Client: The target is a sensor histidine kinase from Massilia sp. Root133: MLALRIEAELLAGRTQGTHNHLNTRARYTLQQIDTTIRSVRQIINDLRPTVLDLGLSAAVEWQVNQFQRRTGIQCDIQDDHGEIALPDHCATAFFRILQESLTNIVRHANATRVKVELRLNGDWLSLTVTDNGCGLPPGGRSKYGSFGLVGIEERIVILGGTCTVFSEPGGGTTVTVSAPVIGGPEPVLSQEQEQGAGSAVI

The starting nanobody, numbered sequentially along its chain: EVQLVESGGGLVQAGGSLRLSCAASGSTFSRSAVGWYRQAPGKQRVVVASIDPAGVTNYSNSVKGRFTISRDNAKNTVYLQMNSLKPEDTAVYYCWLKTPGGEDYWGQGTQVTVSS

Structure prediction before any mutation:
Amino acid sequence: MLALRIEAELLAGRTQGTHNHLNTRARYTLQQIDTTIRSVRQIINDLRPTVLDLGLSAAVEWQVNQFQRRTGIQCDIQDDHGEIALPDHCATAFFRILQESLTNIVRHANATRVKVELRLNGDWLSLTVTDNGCGLPPGGRSKYGSFGLVGIEERIVILGGTCTVFSEPGGGTTVTVSAPVIGGPEPVLSQEQEQGAGSAVI
Amino acid sequence: EVQLVESGGGLVQAGGSLRLSCAASGSTFSRSAVGWYRQAPGKQRVVVASIDPAGVTNYSNSVKGRFTISRDNAKNTVYLQMNSLKPEDTAVYYCWLKTPGGEDYWGQGTQVTVSS
Repeated sequence: MLALRIEAELLAGRTQGTHNHLNTRARYTLQQIDTTIRSVRQIINDLRPTVLDLGLSAAVEWQVNQFQRRTGIQCDIQDDHGEIALPDHCATAFFRILQESLTNIVRHANATRVKVELRLNGDWLSLTVTDNGCGLPPGGRSKYGSFGLVGIEERIVILGGTCTVFSEPGGGTTVTVSAPVIGGPEPVLSQEQEQGAGSAVI
Repeated sequence: EVQLVESGGGLVQAGGSLRLSCAASGSTFSRSAVGWYRQAPGKQRVVVASIDPAGVTNYSNSVKGRFTISRDNAKNTVYLQMNSLKPEDTAVYYCWLKTPGGEDYWGQGTQVTVSS
């Protein structure tokens, strides 16, 4: 896929301003390649990470340590969920939500501190990621896509859970996701994903 | 469909207290995030407090330490205890509910007026 993207980019560069029809087709091809790369990355990101073999608590600690080393941002963990065996799809979803939340902080927050809280209350597991950054700009839902919050909401809704975003300009951002993980309803994920996957490509 | 009915608003002197209640219809309340927004005259509706199904609470900086959100799943009701009220807390307060499906529902609002 990368080799095809390079060839399409070279063709677009060589045809710009001189061969408008070919340039248009080259840019369309580049767009299709980029769409495919995003789809493959989405599939890979939905696969179960091997670090989860150690349990969600260990995986979260590992991810936070990697984040601190890579970025220099101080990140604190509070984990009260401890010893609950989770269905693999729940553990994977929560871990991927954490990864996306941390990526959003690097991209958008200009934060110096992050707090990650993992908490079990009754049958519900919650993950809270709080930063001390610039907060979400005014503009409402149109900014959710730009800040990667749509993907977080989509993952938690599939588990039958909720995503709340609490942000004030200059006051940081708190993203809380919670889902039933013990004796909860069977995931809406399987039904909605199968329906969506079945209709996805034409 | 969810219906939300607020109560407990009114006129109070600065430094006083009010307790808002919001009753929700339907069977999804215990699995929903619920909270309160407010809209001052001439301003946008802004978040005040939220509480999710796991009991995780959040507060705006302007109300933290003065307001307490709570929920009673048996009564399908969310509460906002407002203490040490200030004139700048004057607004229409809206109950808000977000279902597990990601849908938002709003109450009609209740007026809170804090006199100096």

Consultant: Every structure and binding outcome here is computed, and none comes from measurement.

Client: In the binder's CDR2, A54 hydrogen-bonds through backbone to target N121, while T99 in CDR3 grazes target T162. Would A54L+T99Y change binding?

Consultant: Yes, predicted binding is much weaker, and no reliable pose emerges. The larger side chains may not fit, though either could be responsible. The starting design remains the parent.

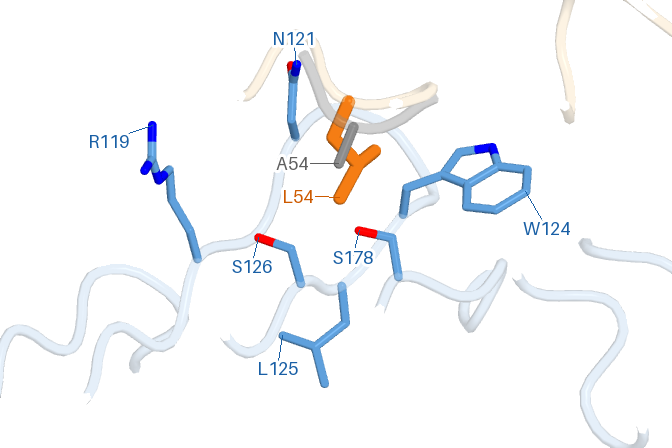
A54L overlaid on the parent's pose near N121 and W124, with the old side chain gray, the new one orange and target residues blue. Dashes in these pictures mark polar contacts in a single prediction; the text follows the consensus of the predictions, so the two can differ.

Client: Also in CDR2, P53 rests on target W124 and G55 brushes target N121. Does P53I+G55M compromise recognition?

Consultant: Yes, predicted recognition suffers. Both replacements keep those contacts, but the pose shifts, and binder A54 replaces binder R31 against W124. Proline and glycine may help shape this loop.

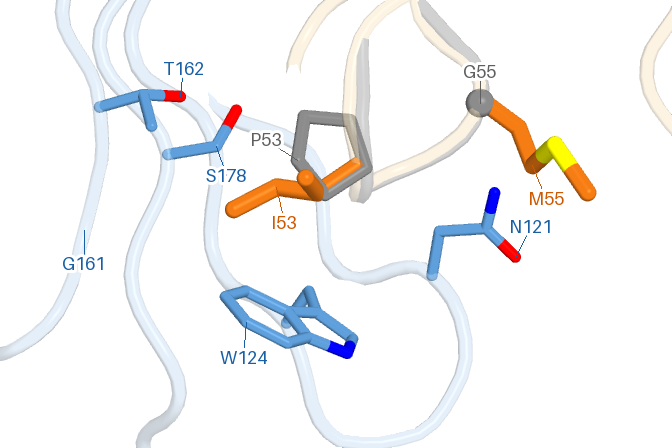
P53I+G55M near target N121 and W124, with the old binder overlaid on the new pose.

Client: N58 in CDR2 lies against target F166, and D104 in CDR3 has no stable contact. Is N58R+D104N harmful or helpful?

Consultant: Very harmful, by prediction. R58 keeps F166 and adds a salt bridge to target E117, a hydrogen bond to T128 and packing on T174. N104 makes no lasting contact. These gains don't explain the loss.

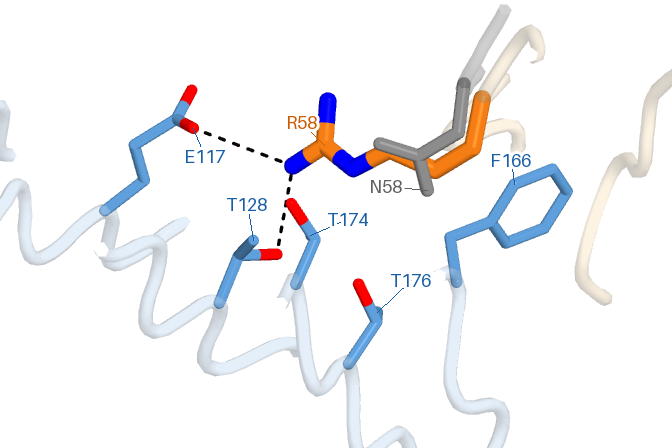
N58R near target E117, T128, F166 and T174.

Client: In CDR3, T99 grazes target T162 and P100 sits against target G160. What does T99N+P100A do to affinity?

Consultant: It raises predicted affinity, making this the new parent. N99 still grazes T162, and A100 lightly touches target V157, G160 and G161. In CDR2, P53 gains target T162, and A54 takes over from R31 against target W124. Removing proline may let the binder settle, but the mutations' contributions can't be separated.

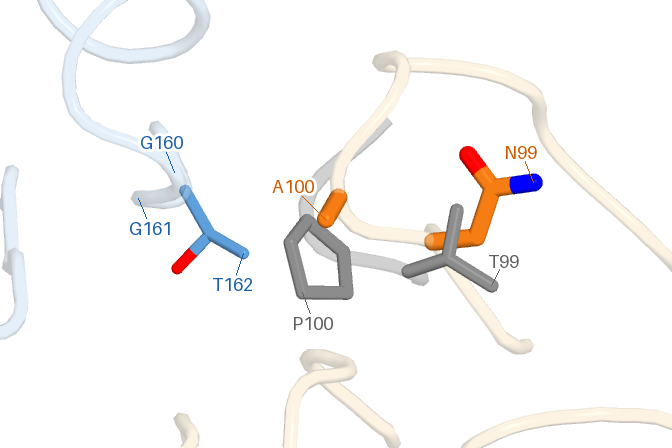
T99N+P100A beside target G160, G161 and T162.

Client: N58 now contacts target F166 and hydrogen-bonds to T176. True or false: N58Q weakens binding.

Consultant: False; predicted binding barely shifts, so the parent stays. Q58 packs against target F166 and T174 without the T176 bond. A slightly longer neutral amide seems tolerable.

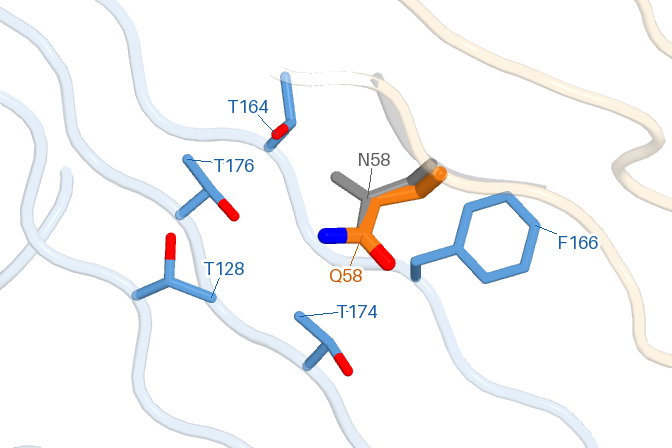
N58Q near target F166, T174 and T176.

Client: V56 in CDR2 leans on target T176. I'm curious whether V56R holds the target more firmly.

Consultant: No, far less firmly in the prediction, with no trustworthy pose. A compact valine probably suits this strand surface better than a long cation, which could also be repelled by target R119.

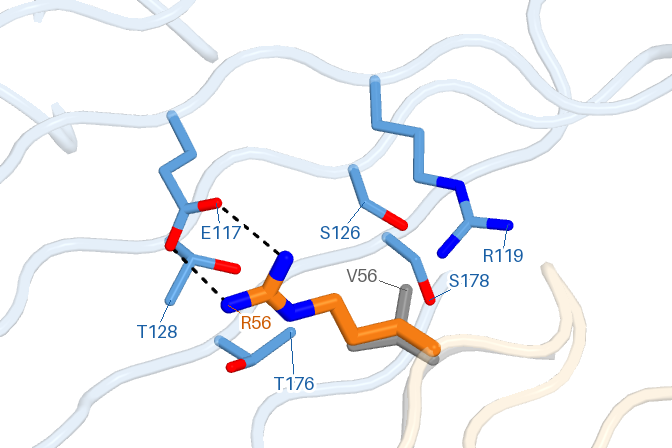
V56R near target R119, T128 and T176.

Client: In this parent, N58 contacts target F166 and T176, and D104 forms a salt bridge with target R141. Would N58R+D104E bind any differently?

Consultant: Yes, more weakly, as modelled. E104 preserves the bridge, while R58 hydrogen-bonds to target T128 and packs against F166 and T174. Both designs with R58 lose ground, which casts suspicion on it without isolating it.

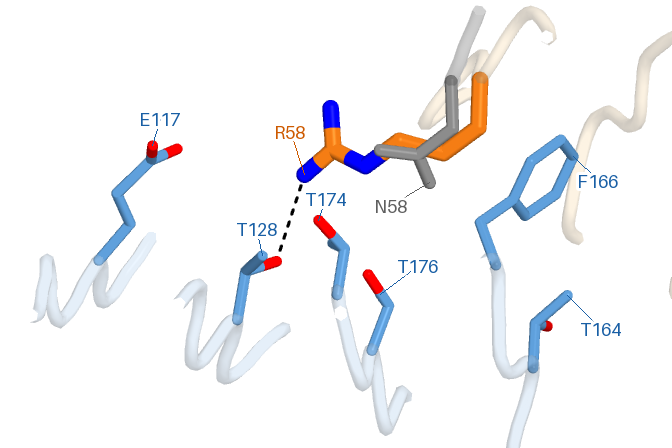
N58R near target T128, F166, T174 and T176.

Client: G102 in CDR3 skims target R141, E153 and V157. Does G102A compromise recognition?

Consultant: No, predicted recognition improves, and this becomes the parent. A102 packs against E153, and binder K98 gains hydrogen bonds to target Y144 and the C163 backbone. Binder A33 and S50 lose their packing, but the added methyl probably fills a small gap and steadies CDR3.

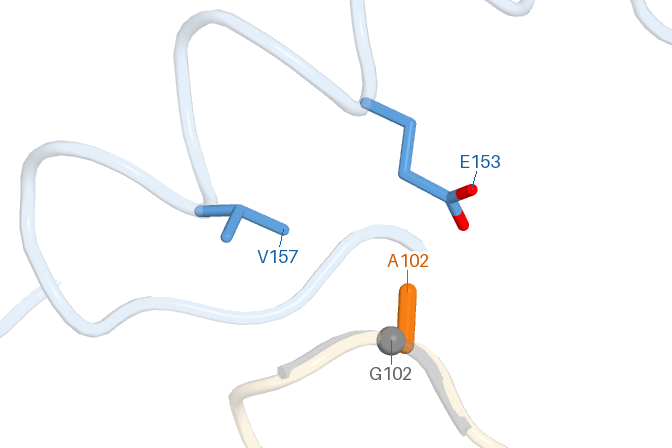
G102A beside target E153 and V157.

Client: With N58 against target F166 and A102 against target E153, is N58K+A102G harmful or helpful?

Consultant: The prediction is strongly harmful. K58 bridges to target E117 and packs against F166 and T174, but G102 only skims R141 and E153, and binder K98 loses both new hydrogen bonds. Undoing the alanine probably explains part of this, and a cation at 58 again brings no evident benefit.

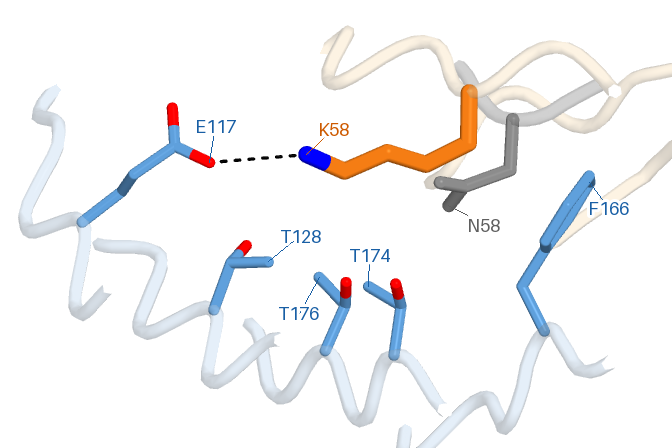
N58K near target E117, F166 and T174.

Client: P53 packs against target W124 and T162. A54 also meets W124, and keeps its backbone bond to target N121. What does P53L+A54W do to affinity?

Consultant: It sharply lowers predicted affinity, leaving no dependable pose. The tip of CDR2 probably lacks room for so much bulk, however hydrophobic.

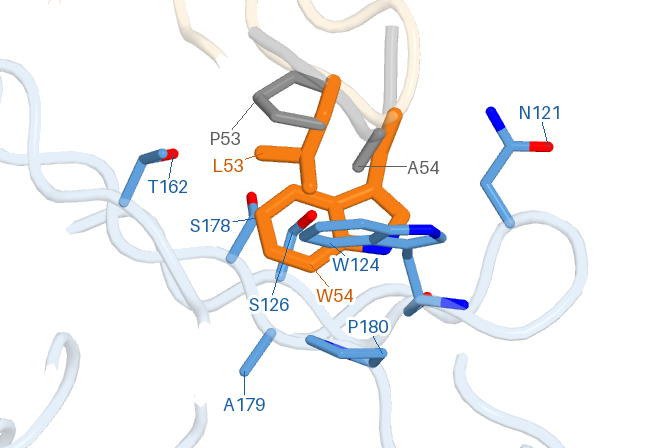
P53L+A54W overlaid on the parent's pose near target N121, W124 and T162.

Client: Neither G55 nor D104 holds a steady contact in this parent. True or false: G55R+D104E weakens binding.

Consultant: False, predicted binding strengthens, and both mutations carry forward. R55 brushes target N121, E104 brushes target R141, and binder K98 now lies near R141. Glutamate might offset those neighbouring positive charges, but such light contacts don't settle the cause.

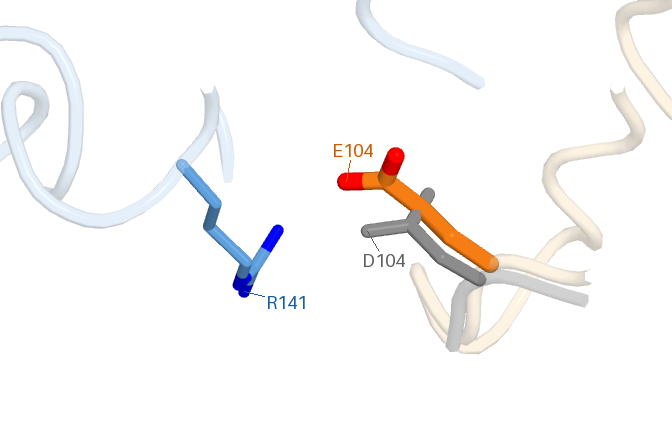
D104E beside target R141.

Client: D52 in CDR2 hydrogen-bonds to target S178, and R55 brushes target N121. Could you tell me whether D52N+R55G binds more firmly?

Consultant: No, much less firmly, by prediction. N52 bonds to target S126 instead, and G55 skims R119 and N121. Binder P53 loses target T162, and binder K98 loses target Y144. Aspartate may position the loop, though removing R55 could matter too.

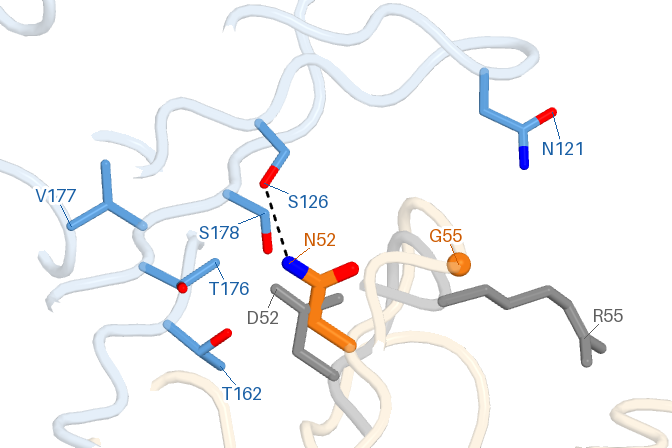
D52N+R55G near target N121, S126 and S178.

Client: Would D52H alone, replacing that same partner of target S178, change binding?

Consultant: Yes, modelled binding is weaker. H52 hydrogen-bonds to target T162, T164 and S178 and packs extensively along the strands. Yet P53 and K98 lose the same contacts as with D52N+R55G, and binder S60 leaves target F166. The ring may win its contacts by disturbing the fit elsewhere.

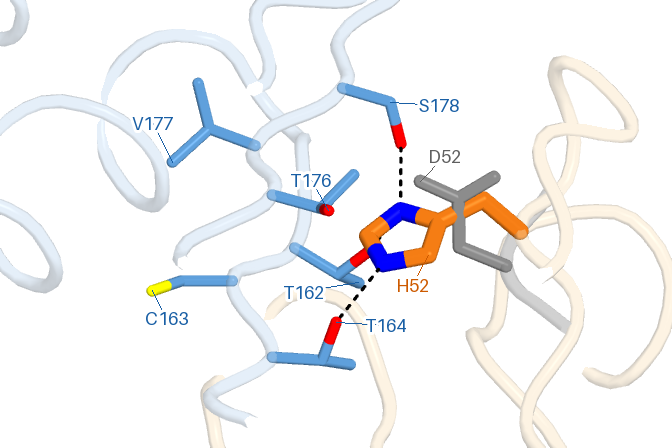
D52H among target T162, T164, T176 and S178.

Client: Y59 in CDR2 only grazes target F166. Does Y59M compromise recognition?

Consultant: No, predicted recognition is unaffected, and the parent stays. M59 grazes F166 too, while binder S60 trades F166 packing for a hydrogen bond to target E168. Position 59 seems peripheral.

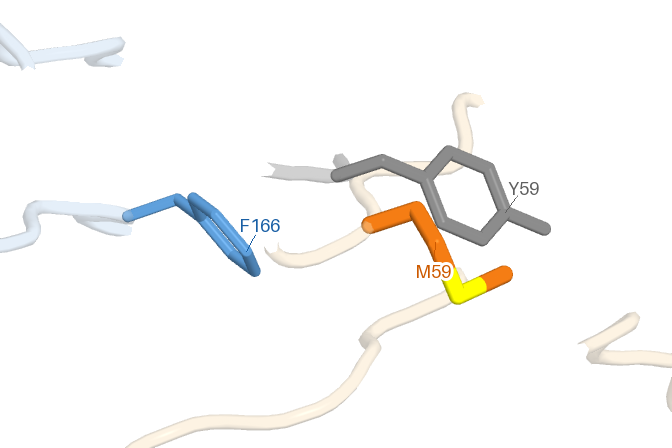
Y59M beside target F166.

Client: P53 sits against target W124 and T162, and E104 brushes target R141. Is P53V+E104K harmful or helpful?

Consultant: Severely harmful in the prediction, with no credible pose. Valine may distort CDR2, and lysine may repel R141. Every design replacing P53 fares worse, though each has a second mutation.

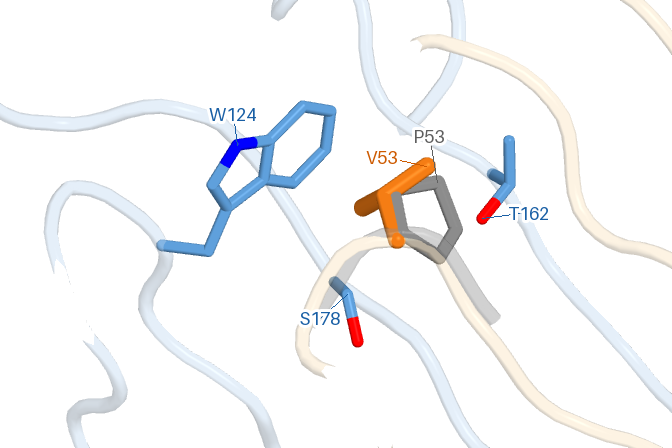
P53V overlaid on the parent's pose near target W124, T162 and S178.

Client: T28 in CDR1 has no stable target contact. What does T28D do to affinity?

Consultant: Nothing meaningful; predicted affinity holds steady and T28 is retained. D28 also finds no partner, probably because it lies outside the interface.

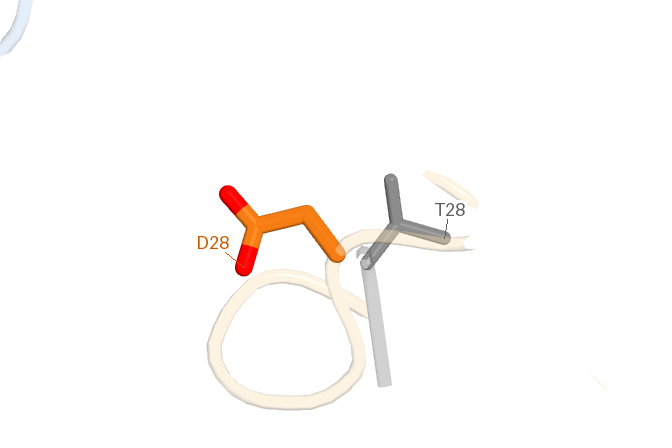
T28D, with no target residue close enough to draw.

Client: A102 packs against target E153. True or false: A102E weakens binding.

Consultant: True, predicted binding falls steeply. E102 reaches target V157 but brings its negative charge close to E153. Repulsion likely outweighs the packing, so alanine suits this spot better than either glutamate or glycine.

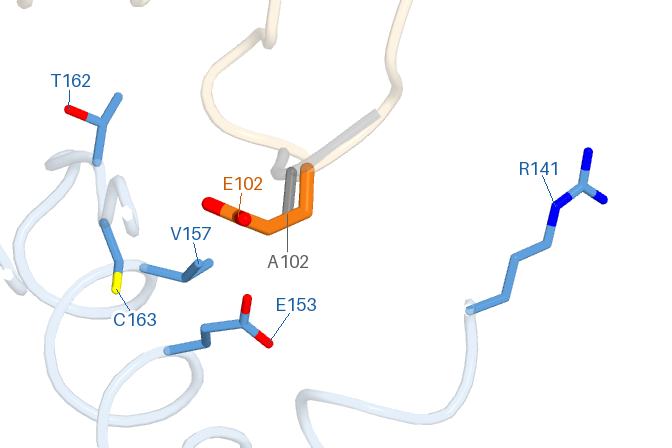
A102E near target R141, E153 and V157.

Client: Y59 grazes target F166. K98 in CDR3 sits near target R141, forms a salt bridge with E153, and hydrogen-bonds to Y144 and the C163 backbone. I wonder whether Y59M+K98F binds more firmly.

Consultant: No, far less firmly, as computed. M59 still grazes F166. F98 packs against R141 but loses all those polar bonds, and binder A102 leaves E153. Since Y59M alone is neutral, K98F is the likely cause: a phenyl ring cannot replace lysine's charged tip.

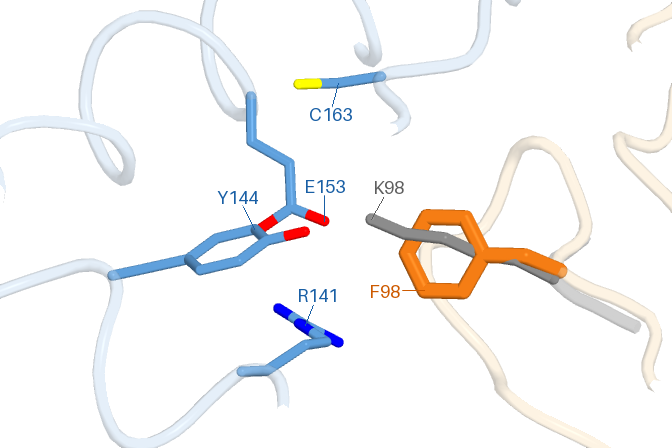
K98F among target R141, Y144, E153 and C163.

Client: Which design is best overall, and what does this target want?

Consultant: The best carries G55R+T99N+P100A+G102A+D104E, with a confidently modelled interface and far stronger predicted binding than the start: EVQLVESGGGLVQAGGSLRLSCAASGSTFSRSAVGWYRQAPGKQRVVVASIDPARVTNYSNSVKGRFTISRDNAKNTVYLQMNSLKPEDTAVYYCWLKNAGAEEYWGQGTQVTVSS

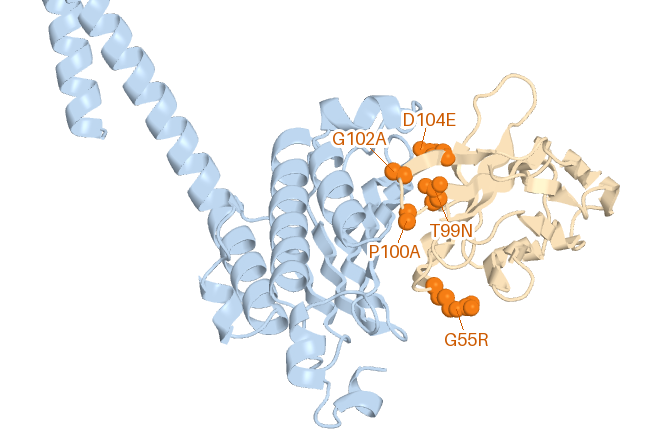
The final complex, with the target pale blue, the binder pale orange and side chains differing from the start as orange spheres.

Consultant: In CDR3, the predictions favor lysine at 98, bonding to target E153, Y144 and C163, and a small alanine at 102 against E153. In CDR2, they favor D52 bonding to target S178, compact P53 and A54 against target W124, V56 on target T176, and a neutral amide at 58 on target F166. Framework V47 and S60 also meet F166, and N61 bonds to target E168. N99 with A100, and R55 with E104, are supported only as pairs, while binder positions 28 and 59 tolerate the changes tried.

The predictions argue against bulk at 53 and 54, arginine at 56, an acid at 102 and losing D52 or K98. Less certainly, they disfavor cations at 58 and 104. Extra contacts alone are a poor guide here: preserving the fit of both loops appears to matter more.